Engineer: A helical lysine sits amid the binding site on our target, a recombinase family protein from Enterococcus faecalis. The binder is a nanobody.

The target sequence is: MSLYGYSRVNNKKYVKKLKNIGVKKIFIETSIDSENELKKLLSLVQPKDEILVPKINLFTKNIVDLSSIVSTLNVSGISVTFIDDNLTFKCTPNNK

The starting nanobody is: EVKLVESGGGLVQPGGSLRLSCAASGFTLSNYDTGWYRQTPGKQRDLVADIDSDGNTNYGDSVKGRFTISRDNTKNTVYLQMNSLKPEDTAVYYCARLDIEEPGITWYWGQGTQVTVSS

The two are predicted to dock like this:
């Protein structure tokens, strides 16, 4: 239903890329080691929502966490797209 | 209440022109970044043009030189002048207010107005 943007770093190039796509809100971390905005986003999203991230490494530092978080989101009906990687993890049809 | 109401859409021939209007109420338009986005079915909304509080403008690559965004502060209204229209410009056009929340950005959307470019 709603489209959100997320970036782990406040980089002008990536923020502009998300800004060029009309979303409801972009969440951007305020410090290098913070995940406060990611936590807010993950608590906010509902089934059929979509998350856009400029690149995979802008979602999380830890690749193991990436797989777990994306899988949990997909099961909950939320899709995730990594724009520069041209990669979309669509929610499964069973979870509507 | 923050409210954005688009108008001026319609059917126009290729090569024609339209002017879209976005009347704002509940806030002073010149204090915010505002802009126009467009959407075709099954696709995300794409930036067409925006204008910041200082009056600086930015355009999507596909509309540069053909479209002009402007603002009339006395009418609290933002405009999109669309010239040399092409069939690929067919879309629903949305007006938006962008709240820069440092570092995040929140969009407040209007209801949209349909533009159809067809012979």
């Amino acid at each position: 239903m709603s489209l959100y943007g997320y970036s782990r770093v406040n980089n002008k190039k990536y923020v502009k890329k998300l800004k060029n796509i009309g979303v409801k809100k972009i969440f951007i971390e305020t410090s290098i080691d913070s995940e406060n905005e990611l936590k807010k986003l993950l608590s906010l999203v509902q089934p059929k929502d979509e998350i856009l991230v400029p690149k995979i490494n802008l979602f999380t530092k830890n690749i193991v966490d990436l797989s777990s978080i994306v899988s949990t989101l997909n099961v909950s009906g939320i899709s995730v797209t990594f724009i520069d990687d041209n990669l979309t993890f669509k929610c499964t049809p069973n979870n509507k | 209440e923050v409210k954005l109401v688009e108008s001026g859409g319609g059917l126009v021939q290729p090569g024609g022109s339209l002017r879209l209007s976005c009347a704002a109420s509940g806030f002073t338009l010149s204090n915010y970044d505002t802009g126009w986005y467009r959407q075709t079915p099954g696709k995300q909304r794409d930036l067409v043009a925006d204008i910041d509080s200082d009056g600086n403008t930015n355009y999507g690559d596909s509309v540069k030189g053909r479209f002009t965004i402007s603002r009339d502060n006395t009418k609290n209204t933002v405009y999109l002048q669309m010239n040399s229209l092409k069939p690929e410009d067919t879309a629903v056009y949305y007006c938006a207010r962008l709240d820069i929340e440092e570092p995040g950005i929140t969009w407040y959307w209007g209801q949209g107005t349909q533009v159809t470019v067809s012979s």

How do they meet?

Analyst: That lysine, target Lys19, forms a salt bridge with binder Asp33 in CDR1. The nanobody's framework holds target Asn20 through Gly22, while CDR3 makes backbone hydrogen bonds with target Lys24 and Ile26. Numbering is sequential along each chain, not by an antibody scheme. All structures and binding effects here are inferred by computation, not observed.

Engineer: Take the starting design as the reference. Binder Gly104 only grazes target Ile26 and Ile28. Should I worry that Gly104Ala might wreck binding?

Analyst: Yes, binding is predicted to worsen greatly, with no reliable pose. In this version of the loop, glycine's flexibility or small size may matter.

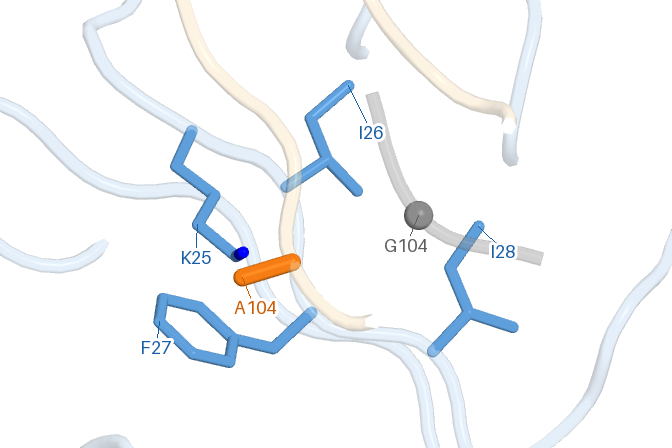
Gly104Ala, with the old side chain gray, the new one orange, and target Lys25 through Ile28 blue. These views use one predicted model apiece and draw its polar contacts as dashes; a bond that most other predictions lack is treated as absent in the text.

Engineer: Binder Glu101 forms a salt bridge with target Lys25. Briefly, how does Glu101Thr change binding?

Analyst: It erodes predicted binding severely, and the mutant cannot be placed with confidence. Losing the charge pair may contribute, though threonine could also alter the loop's shape.

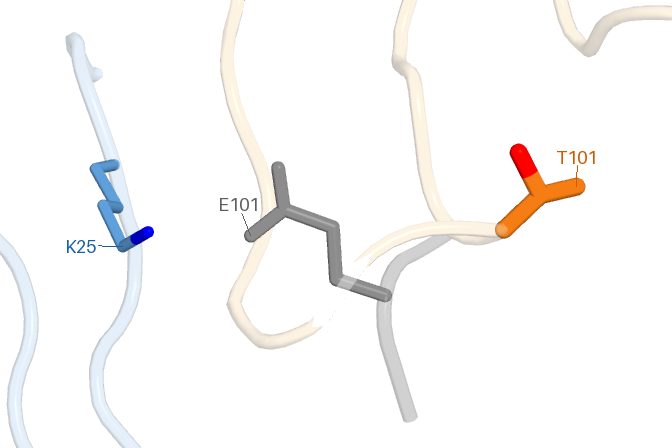
Glu101Thr beside target Lys25.

Engineer: Binder Pro103 rests on target Ile28 and Thr30, and binder Trp107 on target Lys19, Val23 and Ile26. After Pro103Asp+Trp107Glu, does the nanobody bind more or less avidly?

Analyst: Far less avidly, by prediction, and no dependable complex emerges. Carboxylates probably suit these largely nonpolar contacts poorly, but this mutant cannot separate the two substitutions.

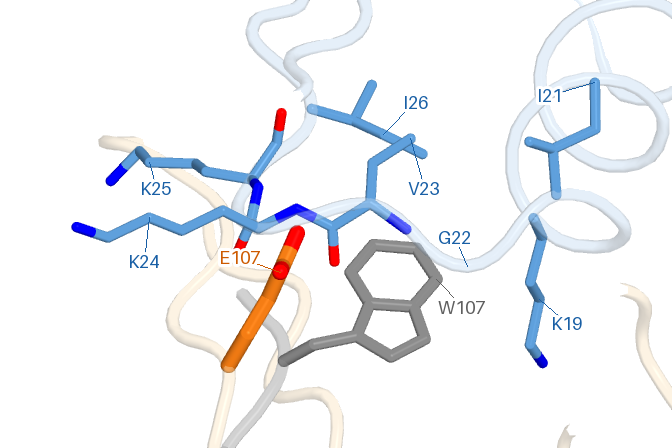
Trp107Glu with target Lys19 and Ile21 through Ile26.

Engineer: I'm worried that Trp107Asp alone, at that same patch, might ruin binding. Should I be?

Analyst: Yes, binding is expected to fall sharply, with the pose unresolved. A short, charged side chain likely cannot cover target Val23 and Ile26 as a ring does.

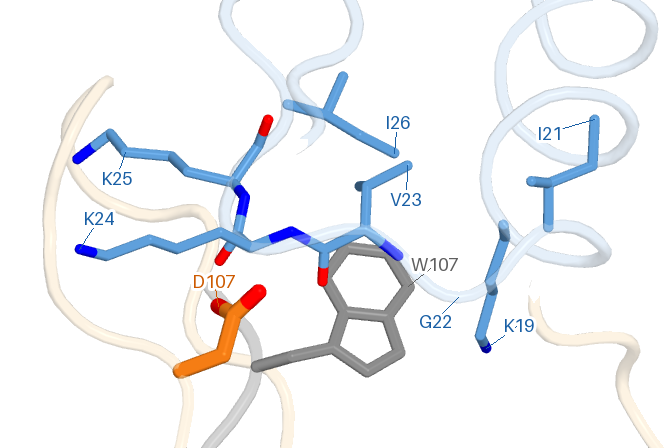
Trp107Asp near target Lys19, Val23, Lys24 and Ile26.

Engineer: Explain how Pro103Trp, replacing the proline against target Ile28 and Thr30, changes binding.

Analyst: It boosts predicted binding, and this mutant becomes the reference. Binder Trp103 makes a backbone hydrogen bond with target Ile28 and leans on target Glu37. Proline has no amide hydrogen and restricts the backbone, so replacing it may extend the pairing with the target's strand. The bridge from binder Glu101 to target Lys25 disappears, so it seems dispensable here.

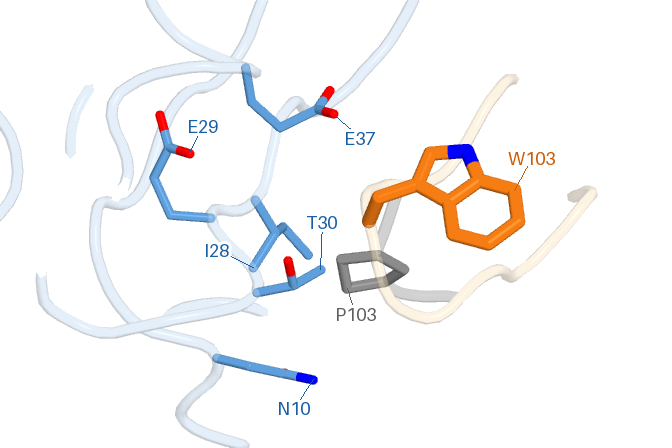
Pro103Trp with target Ile28, Thr30 and Glu37.

Engineer: Binder Gly104 still brushes target Ile26 and Ile28. After Gly104Arg, is binding more or less avid?

Analyst: Much less avid, the prediction says, with no trustworthy arrangement. A long, charged side chain may not fit so close to the target's strand.

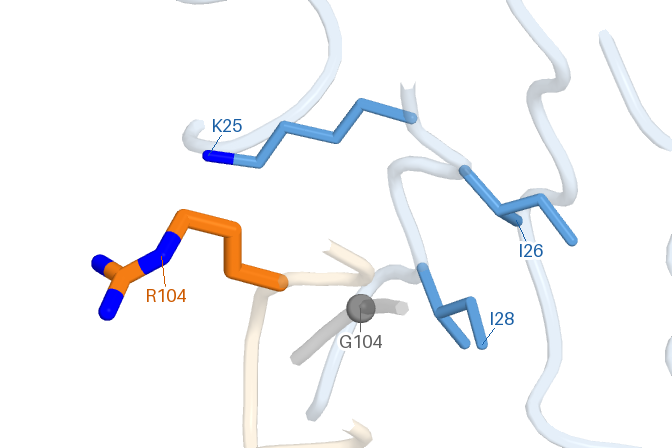
Gly104Arg beside target Lys25, Ile26 and Ile28.

Engineer: Binder Leu98 hardly reaches target Lys19. Should I fear for binding with Leu98Asp?

Analyst: Yes, a large loss is predicted, and the docking is uncertain. An acid near lysine looks attractive, but leucine may be supporting the binder's own loop. Its faint target contact does not explain the loss.

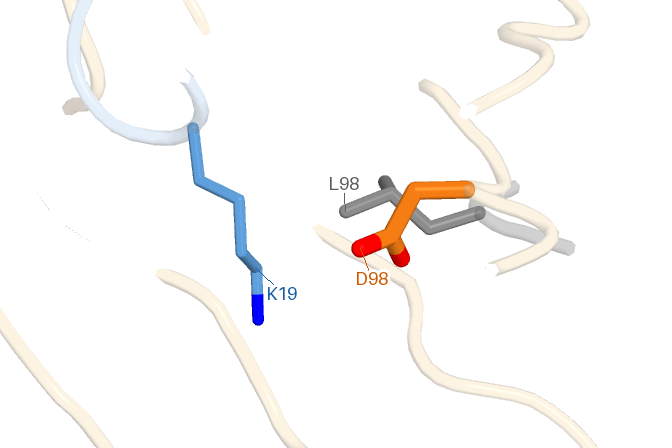
Leu98Asp beside target Lys19.

Engineer: Binder Trp107 now lies against target Lys19, Gly22, Val23, Lys25 and Ile26. What does Trp107Ile do to binding?

Analyst: It greatly weakens computed binding, leaving no credible pose. Hydrophobicity alone seems insufficient, perhaps because a branched chain cannot mimic a flat ring.

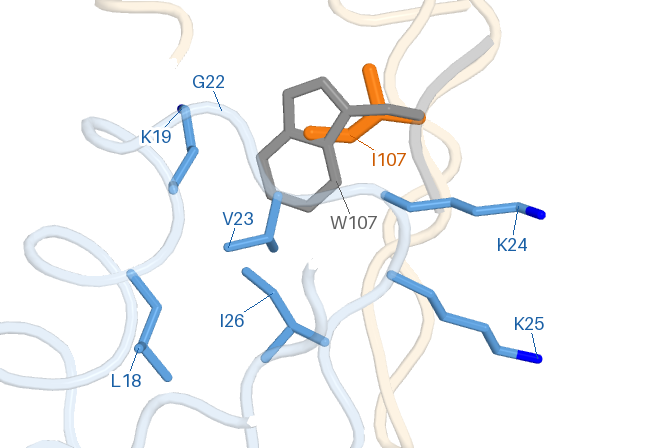
Trp107Ile with target Leu18, Lys19 and Gly22 through Ile26.

Engineer: After Gly104Leu, where glycine skims target Ile26 and Ile28, does the nanobody hold on more or less tightly?

Analyst: Far less tightly, as modelled, and its placement is unreliable. Leucine fares like arginine, which suggests trouble with bulk or backbone shape more than with charge.

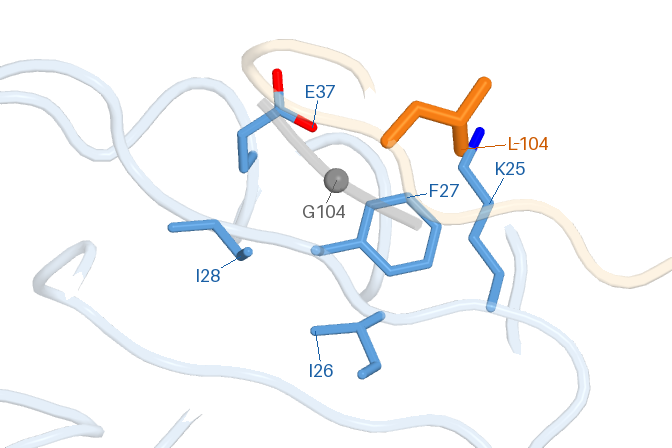
Gly104Leu with target Lys25 through Ile28 and Glu37.

Engineer: Binder Glu102 sits against target Thr30. I'm worried Glu102Ser might spoil binding. Should I be?

Analyst: No, it is predicted to leave binding about the same, and the reference keeps glutamate. Serine makes only glancing contact with target Asn10, Ile28 and Thr30, so this position probably contributes little through its side chain.

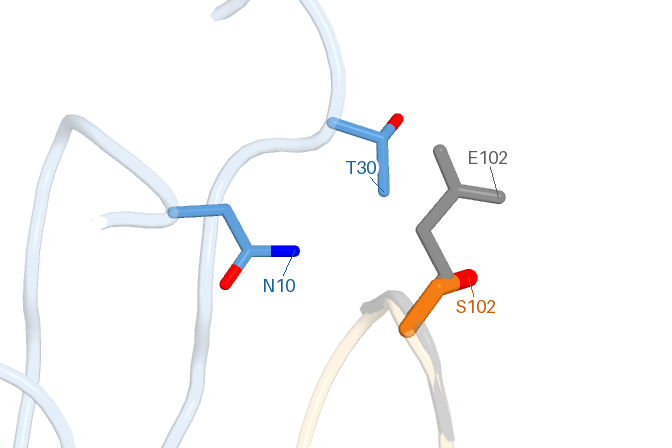
Glu102Ser near target Asn10 and Thr30.

Engineer: How does Trp107Phe change binding, given tryptophan's spread across target Lys19, Gly22, Val23, Lys25 and Ile26?

Analyst: It boosts predicted binding greatly, making this mutant the reference. Binder Phe107 nestles against target Val23, Lys24 and Ile26 and keeps the backbone hydrogen bond with Lys24. Binder Trp109 also gains a hydrogen bond to the backbone of target Val23. The smaller ring may preserve aromatic packing while letting its neighbours settle closer.

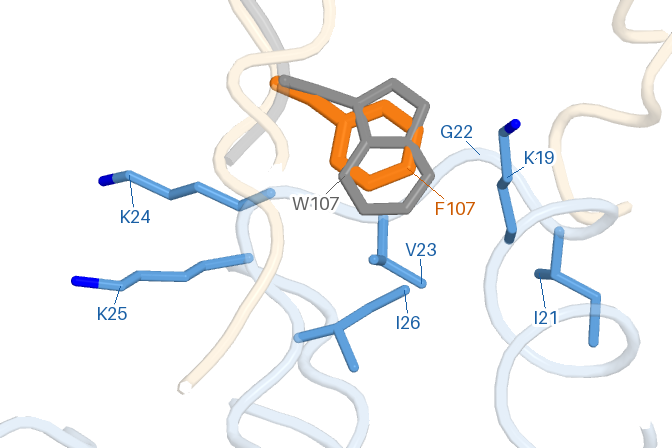
Trp107Phe with target Lys19 and Ile21 through Ile26.

Engineer: Binder Asn58, in CDR2, just reaches target Lys16. Binder Ile105 presses on target Lys19 and Ile26 and pairs with the latter's backbone. After Asn58Tyr+Ile105Gln, is binding more or less avid?

Analyst: Far less avid, by computation, without a settled pose. Polar glutamine may be a poor replacement for isoleucine there, but the tyrosine could also be responsible.

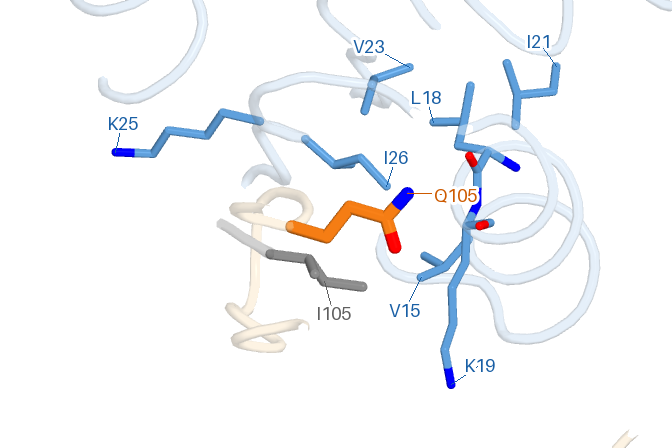
Ile105Gln near target Val15, Lys19, Val23 and Ile26.

Engineer: Leu98Ser+Ile105Val shortens both the leucine grazing target Lys19 and the isoleucine against target Lys19 and Ile26. Is that cause for worry?

Analyst: Yes, binding is predicted to worsen greatly, and no convincing complex forms. Both substitutions remove nonpolar surface near the lysine, which may loosen the packing, though neither can be blamed individually.

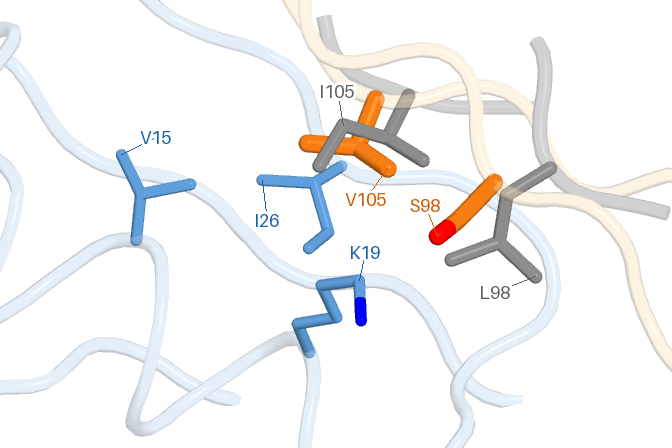
Leu98Ser+Ile105Val with target Val15, Lys19 and Ile26.

Engineer: How does Leu98Glu, at that same light contact with target Lys19, change binding?

Analyst: It erodes modelled binding badly and leaves the pose in doubt. The longer acid fares like aspartate, again suggesting that the loop needs a nonpolar residue here.

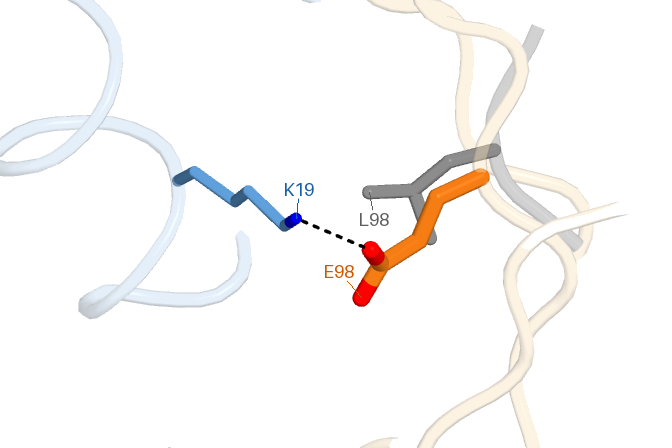
Leu98Glu beside target Lys19.

Engineer: Binder Trp103 pairs with the backbone of target Ile28 and touches target Glu37. After Trp103Val, does the nanobody bind more or less avidly?

Analyst: Apparently neither; predicted binding looks about unchanged, and the reference keeps tryptophan. Valine retains both contacts, so the earlier gain probably owes more to removing proline than to adding a large ring.

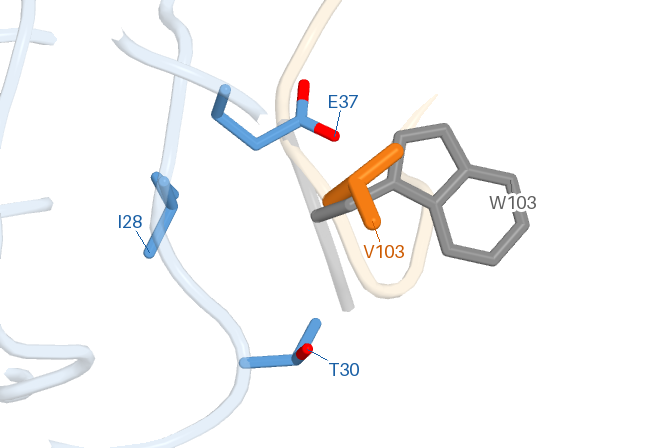
Trp103Val with target Ile28, Thr30 and Glu37.

Engineer: Ile105Asn changes only the residue lying on target Lys19 and Ile26. Should I worry about binding?

Analyst: Yes, it is expected to drop steeply, with no reliable pose. Isoleucine likely supplies hydrophobic contact with target Ile26 and the lysine's hydrocarbon stem, and its branching favors an extended backbone. Asparagine does neither well.

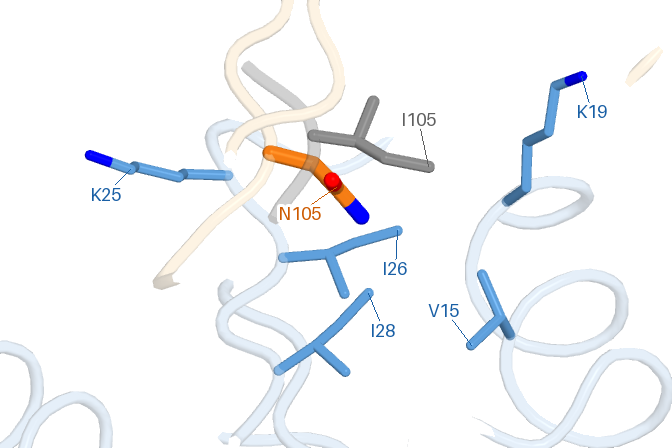
Ile105Asn near target Val15, Lys19, Ile26 and Ile28.

Engineer: Binder Asp33 bridges to target Lys19, and binder Gly104 brushes target Ile26 and Ile28. Explain briefly how Asp33Glu+Gly104Ala changes binding.

Analyst: It boosts predicted binding, and both substitutions enter the reference. Binder Glu33 keeps the salt bridge, binder Ala104 lightly meets target Lys25, Ile26 and Ile28, and binder Ile105 gains contact with target Ile28. Neither substitution earns the credit alone. Alanine is strongly disfavored in the starting design, so its acceptance here may depend on the longer acid or on the changes at binder positions 103 and 107.

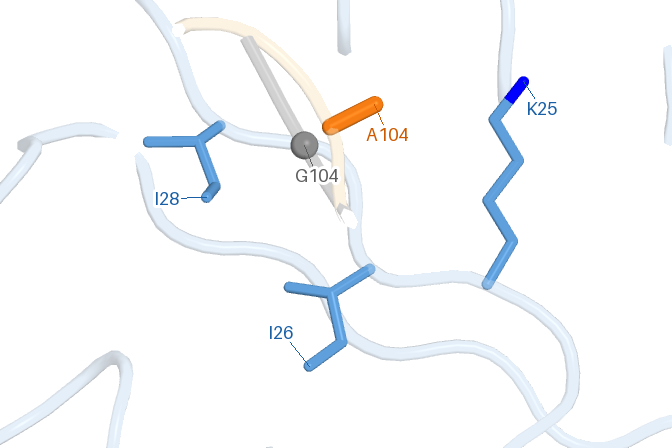
Gly104Ala beside target Lys25, Ile26 and Ile28.

Engineer: Binder Trp103 still meets target Ile28 and Glu37. After Trp103His, is binding stronger or weaker?

Analyst: Neither, it seems; computed binding is about the same, and tryptophan stays. Histidine keeps the backbone bond to target Ile28 and the contact with target Glu37, consistent with a position that works mainly through its backbone.

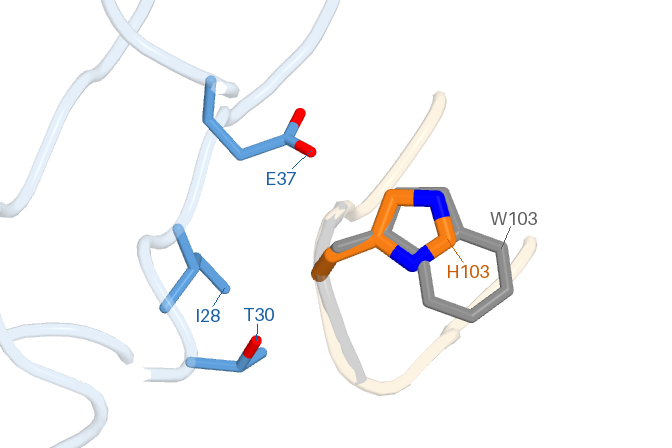
Trp103His with target Ile28, Thr30 and Glu37.

Engineer: Binder Phe107 covers target Val23, Lys24 and Ile26. I'm worried Phe107Glu might wreck binding. Should I be?

Analyst: Yes, binding is predicted to worsen greatly, and the mutant has no well-defined placement. Despite the nearby target lysines, this spot appears to need a ring more than an opposite charge.

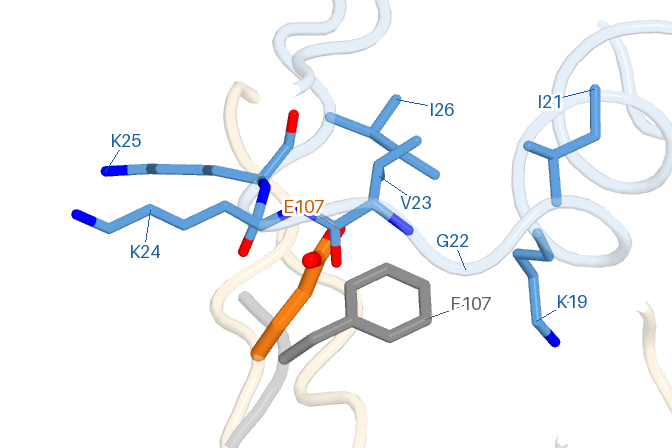
Phe107Glu with target Lys19 and Ile21 through Ile26.

Engineer: Which design comes out best overall?

Analyst: The reference carrying Asp33Glu+Pro103Trp+Gly104Ala+Trp107Phe. It is predicted to bind far better than the starting nanobody, with a confidently modelled interface.

Its sequence is: EVKLVESGGGLVQPGGSLRLSCAASGFTLSNYETGWYRQTPGKQRDLVADIDSDGNTNYGDSVKGRFTISRDNTKNTVYLQMNSLKPEDTAVYYCARLDIEEWAITFYWGQGTQVTVSS

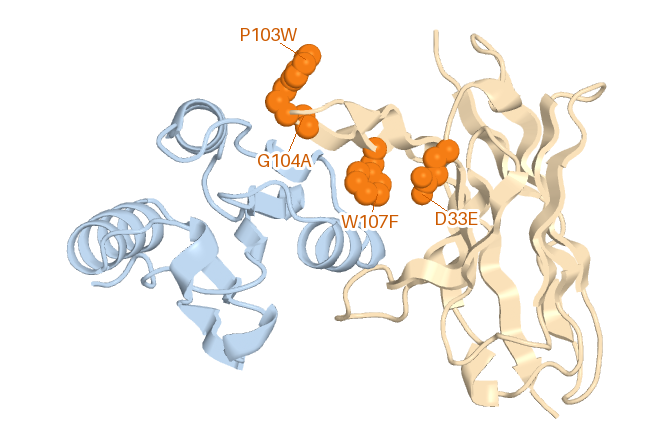
The whole final complex, with the target pale blue, the binder pale orange, and side chains that differ from the start as orange spheres.

Engineer: So what does this target want from a binder?

Analyst: The predictions favor a CDR3 that runs along the target's backbone, with binder positions 103, 105 and 107 hydrogen-bonded to target Ile28, Ile26 and Lys24. They favor an aromatic ring at 107, phenylalanine over tryptophan, along with isoleucine at 105, leucine at 98 and an acid at 33 facing target Lys19. Binder position 103 accepts tryptophan, valine or histidine, and 102 accepts glutamate or serine. Framework residues Tyr37, Gln44, Arg45, Leu47 and Trp109 hold target Lys19 through Val23, though no mutant tests them.

On the binder, the predictions argue against acids at 98 or 107, isoleucine at 107, asparagine at 105, proline at 103 and, at least in the starting loop, threonine at 101. They also favor keeping 104 small, with even alanine depending on the substitutions that accompany it.